Substitutions in a nanobody against a Streptomyces carrier domain-containing protein

Target sequence, which may be one domain of the protein: MSSAAQLHTCELLVARLIVRAMGHRGIAAPKPEELVEDAGLRTRDLSLFGLSSLDWIGLATQLEETIGAEIPDHVLISPEDRCVEGWAKAALTAQAAQARAPHRTH

Starting nanobody (VHH): QVQLVESGGGLVQVGGSLRLSCVVSGSITSPGLMGWYRQAPGKRREMVADIGSLGLTEYAGSVKGRFTISRDNAKKTSYLQMNNVKPEDTGVYYCRLVLTKIYWGQGTQVTVSS

Modelled complex:
């Protein structure tokens, strides 16, 4: 699988988590695919979607559980990284780092 | 059906000010994410400003400190206040609304002249 295909897969994963959280809040959301395909949405600060900081912290935990790796704090703090694309890149990087780590689990 | 109607475009002198408005017509169940995008001739459409339903904002670097996005949820309206305009601000400005679908307005021309 190419790096672009791996990133796209991670973007869809992140987008699905976001859309589900928006739905639980009663916030109208586009389809996850639209969040990924629209560059203007893919790079928007997640705070703009009407979710609170507690929501995106919970989403980060869910993402970490799904990928089996920890993601760096900058995707929670930095507005430029706190987006679908930024989280997806962090997830892909974390998965790659986990695959090269010692075989013992945390 | 949901439609977006922009207004306020026109001719403005360099260094001047202009205010764009975008009104959502039709019934909506959620305020949505509203934004302004622009397209100069021969260039791709680019983000100018976005504003979330709770009022949080994000701006393109080229307009920070000069443009301000705001919204009035009761009127289903977003505003783009353009101050200290420059020739590179010339283009068609489009309003965008994100709900379960992504809606675009027809665009309003802004022309910055010396």
């Amino acid at each position: 699988m190419s790096s672009a295909a791996q990133l796209h897969t991670c973007e869809l994963l992140v987008a699905r988590l976001i859309v589900r959280a928006m739905g639980h809040r009663g916030i109208a959301a586009p389809k996850p695919e639209e969040l990924v395909e629209d560059a203007g949405l893919r790079t928007r600060d997640l705070s703009l979607f009407g979710l609170s900081s507690l929501d995106w912290i919970g989403l980060a935990t869910q993402l970490e559980e799904t990928i089996g790796a920890e993601i760096p704090d900058h995707v929670l703090i930095s507005p430029e990284d706190r987006c679908v694309e930024g989280w997806a890149k962090a997830a892909l990087t974390a998965q790659a780092a986990q695959a090269r780590a010692p075989h013992r689990t945390h | 059906q949901v439609q977006l109607v922009e207004s306020g475009g026109g001719l403005v002198q360099v260094g001047g000010s202009l205010r764009l408005s975008c009104v959502v017509s039709g019934s909506i169940t959620s305020p949505g994410l509203m934004g302004w995008y622009r397209q100069a001739p021969g260039k791709r459409r680019e983000m100018v400003a976005d504003i979330g339903s709770l009022g949080l904002t994000e701006y393109a670097g080229s307009v920070k400190g000069r443009f301000t996005i705001s919204r009035d949820n009761a009127k289903k309206t977003s505003y783009l206040q353009m101050n200290n305009v420059k020739p590179e601000d010339t283009g068609v400005y489009y309003c965008r609304l994100v709900l379960t679908k992504i809606y675009w307005g027809q665009g309003t021309q802004v022309t910055v002249s010396s």

The site on the target combines helical residues, including Glu34, Gly40, Leu41 and Ser47 to Phe49, with loop residues such as Ala28, Pro30, Arg44 and Asp45. Both chains are numbered sequentially, without an antibody scheme. Every structure and outcome here is a model's prediction about the interface, and none is a laboratory measurement.

In the starting binder, Asp50 and Glu58 of CDR2 form salt bridges with target Arg44, and framework Met47 rests against the same arginine. Leu33 of CDR1 meets target Phe49, while CDR3 covers target Ala28, Pro30 and Leu41.

The first mutant changes leucine 56 to arginine and glutamate 58 to leucine, both in CDR2, and is predicted to bind worse than the start. Binder Leu56 originally lies against target Ser47, and binder Glu58 both pairs with target Arg44 and hydrogen bonds to the backbone of target Asp45. The mutant cannot be placed reliably. Removing an acid and adding a positive charge near the arginine is a plausible cause, though the two effects are not separated.

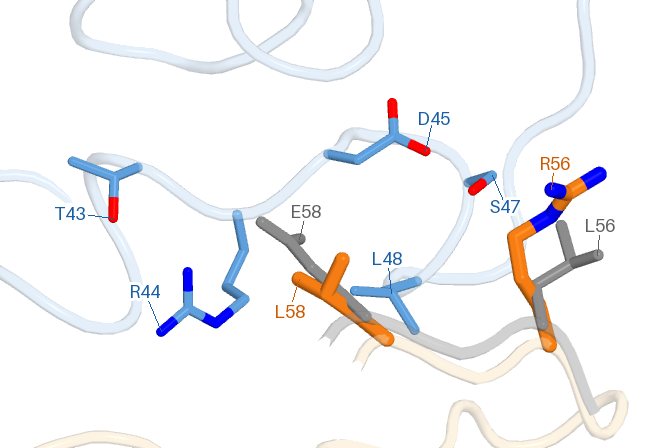
Leucine 56 to arginine and glutamate 58 to leucine near target Arg44, Asp45 and Ser47, with old side chains gray, new ones orange and target residues blue. In every panel, a dashed line is a polar contact in that particular model; the text counts only contacts that most of the models share.

Changing isoleucine 51 to tyrosine in CDR2 of the starting design makes predicted binding far worse. The isoleucine only grazes target Leu48, and the mutant has no dependable bound position. With so little direct contact to lose, the trouble may be that a large ring disturbs the binder's own loop.

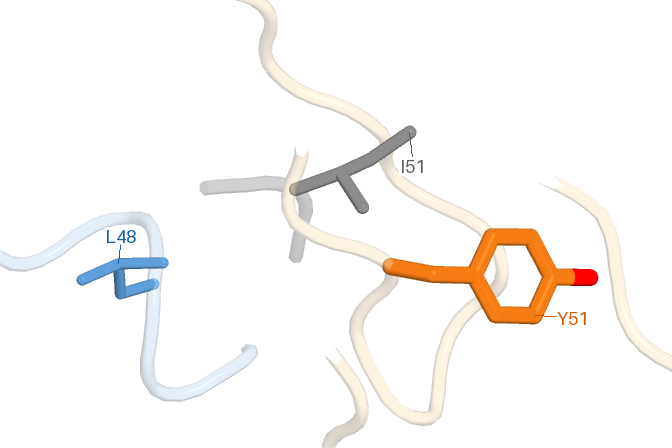
Isoleucine 51 to tyrosine beside target Leu48.

The next mutant pairs leucine 33 to phenylalanine in CDR1 with glycine 52 to aspartate in CDR2. It is predicted to bind far worse. The leucine sits against target Phe49 and the glycine just reaches target Leu48, but their replacements yield no trustworthy complex. A rigid ring could crowd this hydrophobic patch, or a charge could be poorly tolerated next to it.

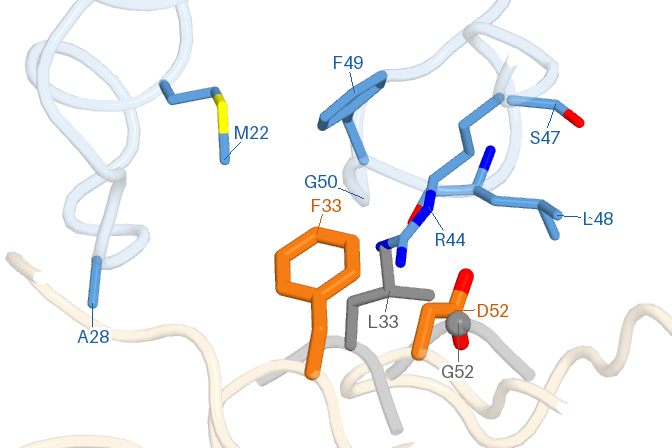
Leucine 33 to phenylalanine and glycine 52 to aspartate near target Arg44, Leu48 and Phe49.

With serine 30 to tryptophan in CDR1, the nanobody is predicted to bind worse. The serine brushes target Ala28, whereas the tryptophan makes no consistent contact with the target. The added bulk apparently finds nothing to rest on at this edge of the site.

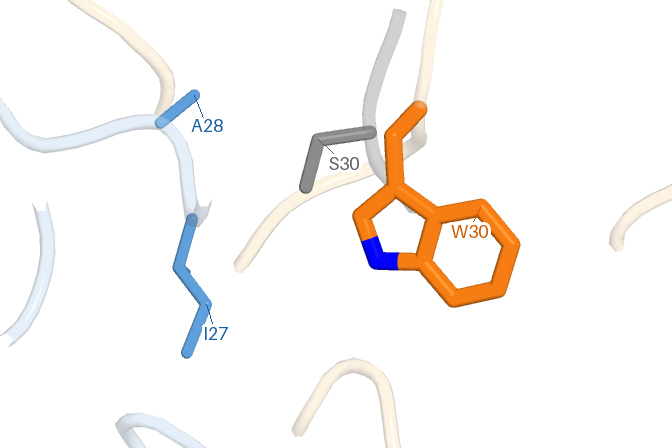
Serine 30 to tryptophan near target Ile27 and Ala28.

Leucine 99 to phenylalanine, in CDR3, leaves predicted binding about the same. Either side chain lies against target Ala28. Elsewhere, binder Tyr37 gains contact with target Gly40 and binder Ile102 with target Glu34, without evident benefit. The start remains the best design so far.

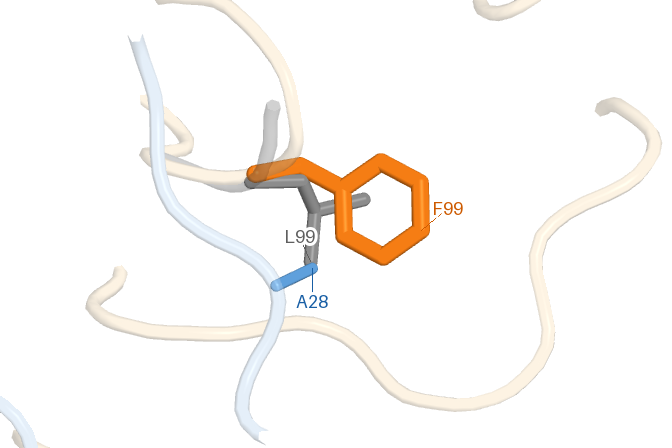
Leucine 99 to phenylalanine beside target Ala28.

A mutant combining leucine 54 to tyrosine in CDR2 with valine 98 to leucine in CDR3 is predicted to bind far worse. Beforehand, binder Leu54 touches target Gly50 and binder Val98 nestles against target Pro30 and Leu41. Afterward, the placement is uncertain. A longer side chain may overfill the valine's space, but the tyrosine could equally be responsible.

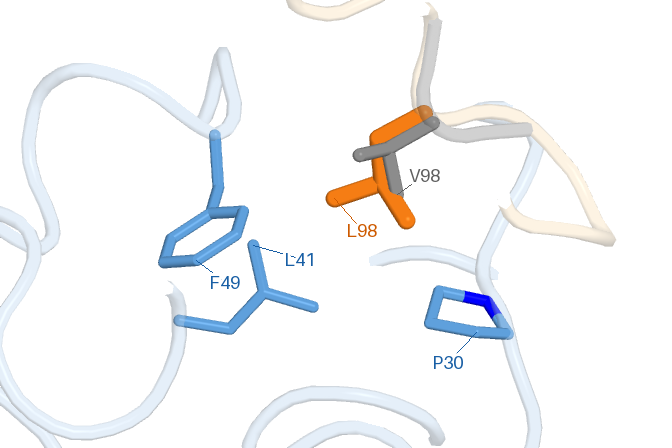
Valine 98 to leucine among target Pro30, Leu41 and Phe49.

Serine 53 to alanine in CDR2 comes together with valine 98 to isoleucine, and predicted binding is again far worse. The serine makes only glancing contact with target Leu48 and Gly50, and the mutant settles into no reliable arrangement. The lost hydroxyl might matter to the loop's shape, or the extra methyl group might crowd target Pro30 and Leu41.

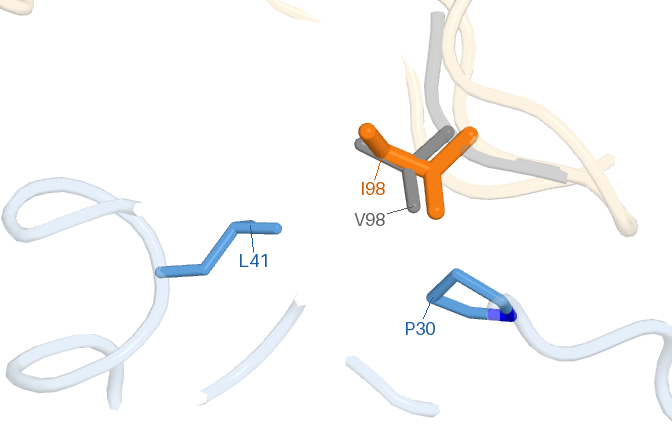
Valine 98 to isoleucine beside target Pro30 and Leu41.

For isoleucine 51 to valine in CDR2, predicted binding is essentially unchanged. Both residues skim target Leu48, and binder Tyr37 picks up contact with target Gly40. This position seems to accept a similar branched aliphatic side chain much more readily than tyrosine. The substitution is not kept.

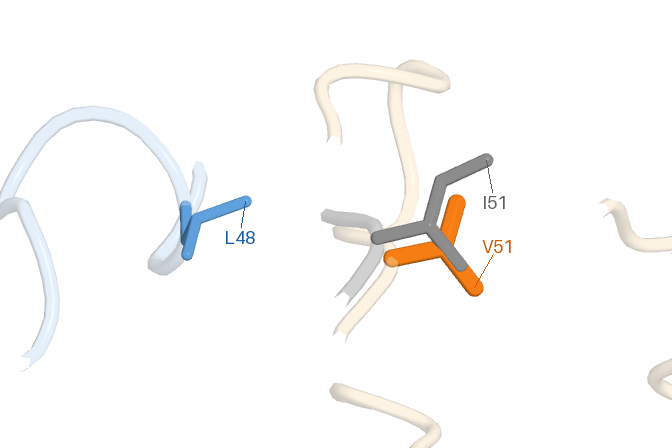
Isoleucine 51 to valine beside target Leu48.

At the base of CDR3, arginine 96 to isoleucine gives a mutant that is predicted to bind far worse. The arginine has only marginal contact with target Asp38, Gly40 and Leu41, and the mutant cannot be positioned with confidence. Those light contacts do not explain so large a loss. The charge may complement the nearby aspartate, or the side chain may support CDR3.

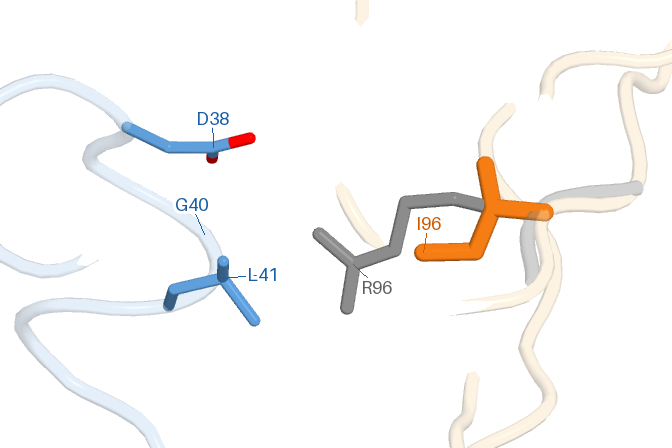
Arginine 96 to isoleucine, laid onto the earlier design's pose, near target Asp38, Gly40 and Leu41.

Serine 30 to alanine in CDR1, together with threonine 57 to leucine in CDR2, worsens predicted binding. The alanine fails to keep the serine's faint contact with target Ala28, and the leucine grazes target Leu48 much as the threonine does. Two hydroxyl groups are thus given up for no new packing, though either substitution could account for the result.

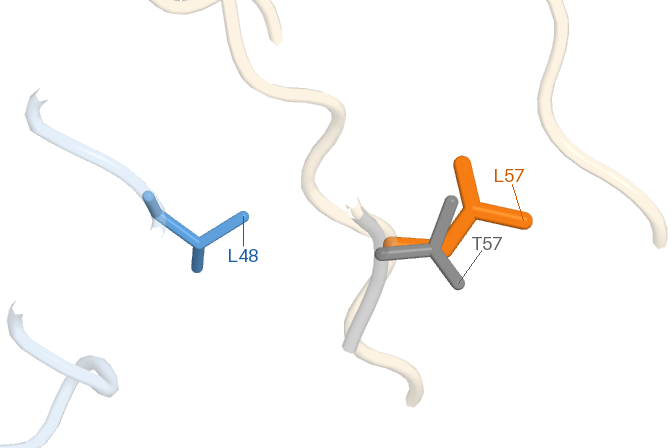
Threonine 57 to leucine beside target Leu48.

Still working from the start, a mutant with isoleucine 51 to valine and valine 98 to proline is predicted to bind far worse. No convincing complex emerges. Since the substitution at 51 is neutral alone, the proline is the likely cause. It restricts the backbone and removes an amide hydrogen, which could distort CDR3 where it meets target Pro30 and Leu41.

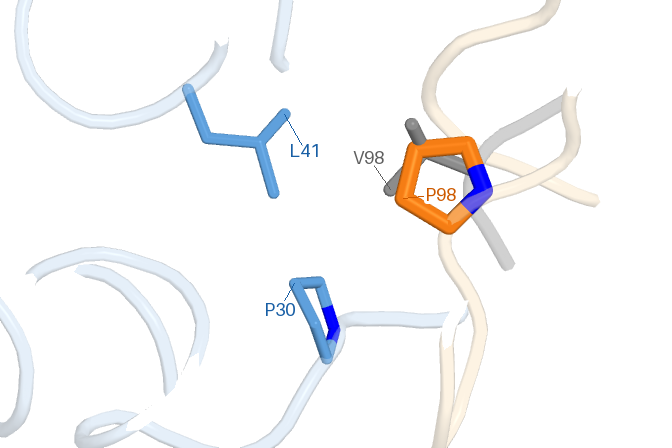
Valine 98 to proline beside target Pro30 and Leu41.

Leucine 33 to methionine in CDR1 is combined with leucine 99 to histidine in CDR3, and the mutant is predicted to bind better. Where binder Leu33 meets only target Phe49, the methionine reaches target Leu41, Arg44 and Leu48 as well. The histidine keeps the contact with target Ala28, and binder Ile102 gains one with target Glu34. A flexible, unbranched methionine plausibly follows this surface more closely, although neither substitution is tested alone. Both are carried forward in the best design so far.

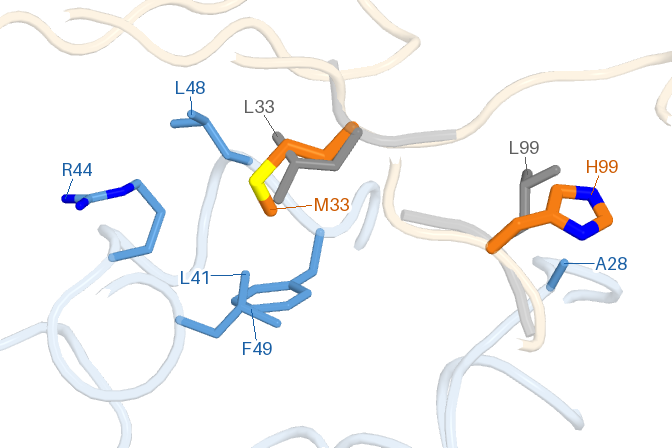
Leucine 33 to methionine and leucine 99 to histidine with target Ala28, Leu41, Arg44, Leu48 and Phe49.

On this new background, isoleucine 102 to serine in CDR3 makes predicted binding worse. The isoleucine lies across target Pro30, Glu34 and Leu41, while the serine instead hydrogen bonds to Glu34, including through a backbone contact. Binder Arg96 gains a salt bridge to that glutamate, but binder Met33 loses target Leu41. The new polar interactions apparently do not repay the lost hydrophobic packing, and the isoleucine stays.

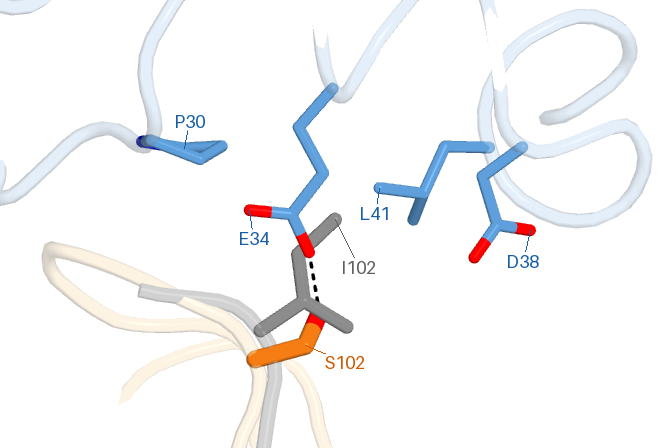
Isoleucine 102 to serine near target Pro30, Glu34, Asp38 and Leu41.

A mutant adding only valine 98 to isoleucine is predicted to bind worse than the best design so far. Both side chains touch target Pro30 and Leu41, so the contacts alone do not explain the difference. A snug space suited to valine would fit this result and the earlier double mutants at this position.

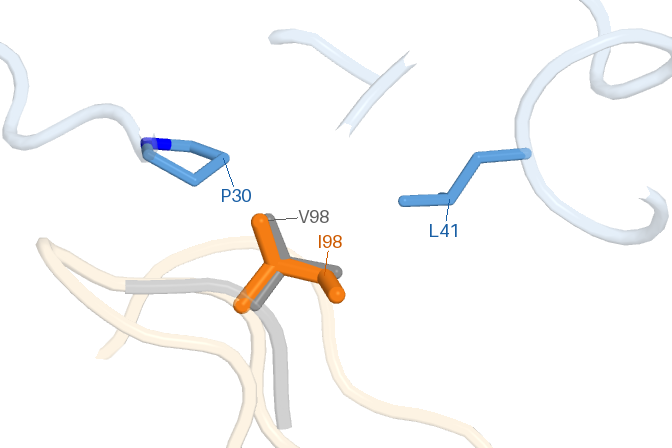
Valine 98 to isoleucine with target Pro30 and Leu41.

With aspartate 50 to glutamine in CDR2, predicted binding becomes far worse. The aspartate lies against target Arg44 and forms a salt bridge with it, and the mutant has no reliable placement. Glutamine can hydrogen bond but is neutral and longer, which suggests that a well-positioned negative charge matters here. The aspartate is retained.

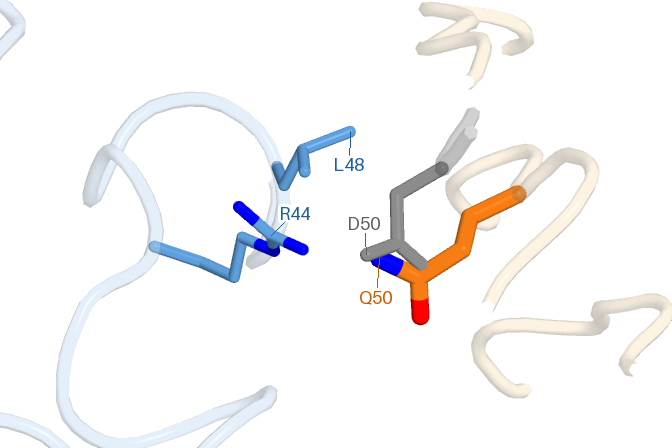
Aspartate 50 to glutamine near target Arg44 and Leu48.

Changing lysine 101 to serine in CDR3 gives a mutant that is predicted to bind better. The lysine scarcely reaches target Glu34 despite their opposite charges, whereas the serine hydrogen bonds to it. A short polar residue may be easier to hold in place than a long, mobile one. This substitution is kept.

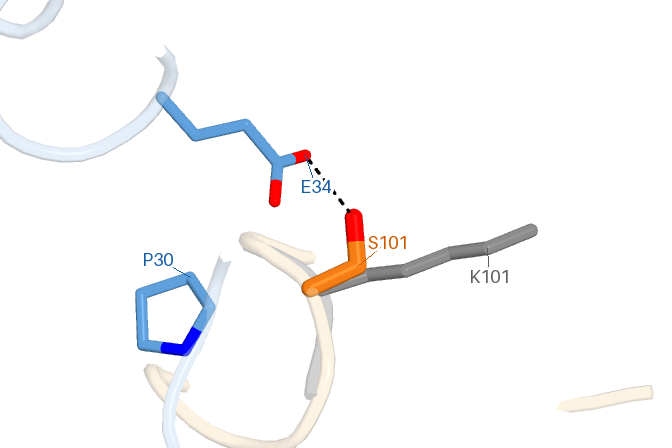
Lysine 101 to serine near target Pro30 and Glu34.

The best design overall is: QVQLVESGGGLVQVGGSLRLSCVVSGSITSPGMMGWYRQAPGKRREMVADIGSLGLTEYAGSVKGRFTISRDNAKKTSYLQMNNVKPEDTGVYYCRLVHTSIYWGQGTQVTVSS

It carries leucine 33 to methionine, leucine 99 to histidine and lysine 101 to serine. It is predicted to bind far better than the start, with moderate confidence in the modelled interface.

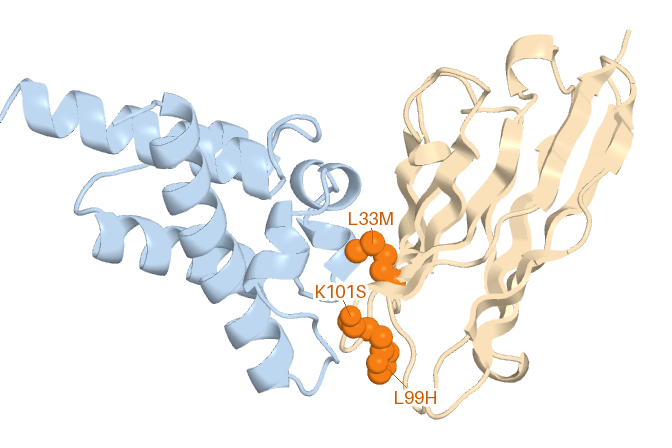
The whole final complex, with the target pale blue, the binder pale orange and side chains that differ from the start as orange spheres.

The predictions favor a binder that meets target Arg44 with acidic side chains and covers the neighboring hydrophobic surface with closely fitting aliphatic ones. Binder Asp50 and Glu58 supply the charges, with the clearer evidence for Asp50, while binder Tyr37, Met47 and Leu56 add surrounding contacts. Flexible methionine at binder position 33, favored in combination with histidine at 99, spans target Leu41, Arg44, Leu48 and Phe49. In CDR3, the predictions favor valine at 98 and isoleucine at 102 against target Pro30 and Leu41, a small hydrogen-bonding residue at 101 for target Glu34, and keeping arginine at 96.

They disfavor neutralizing the acids, enlarging binder Val98 or replacing it with proline, trading the packing of binder Ile102 for polar contacts, and placing large aromatic rings at binder positions 30 or 51, where light contact with the target does not mean freedom to change.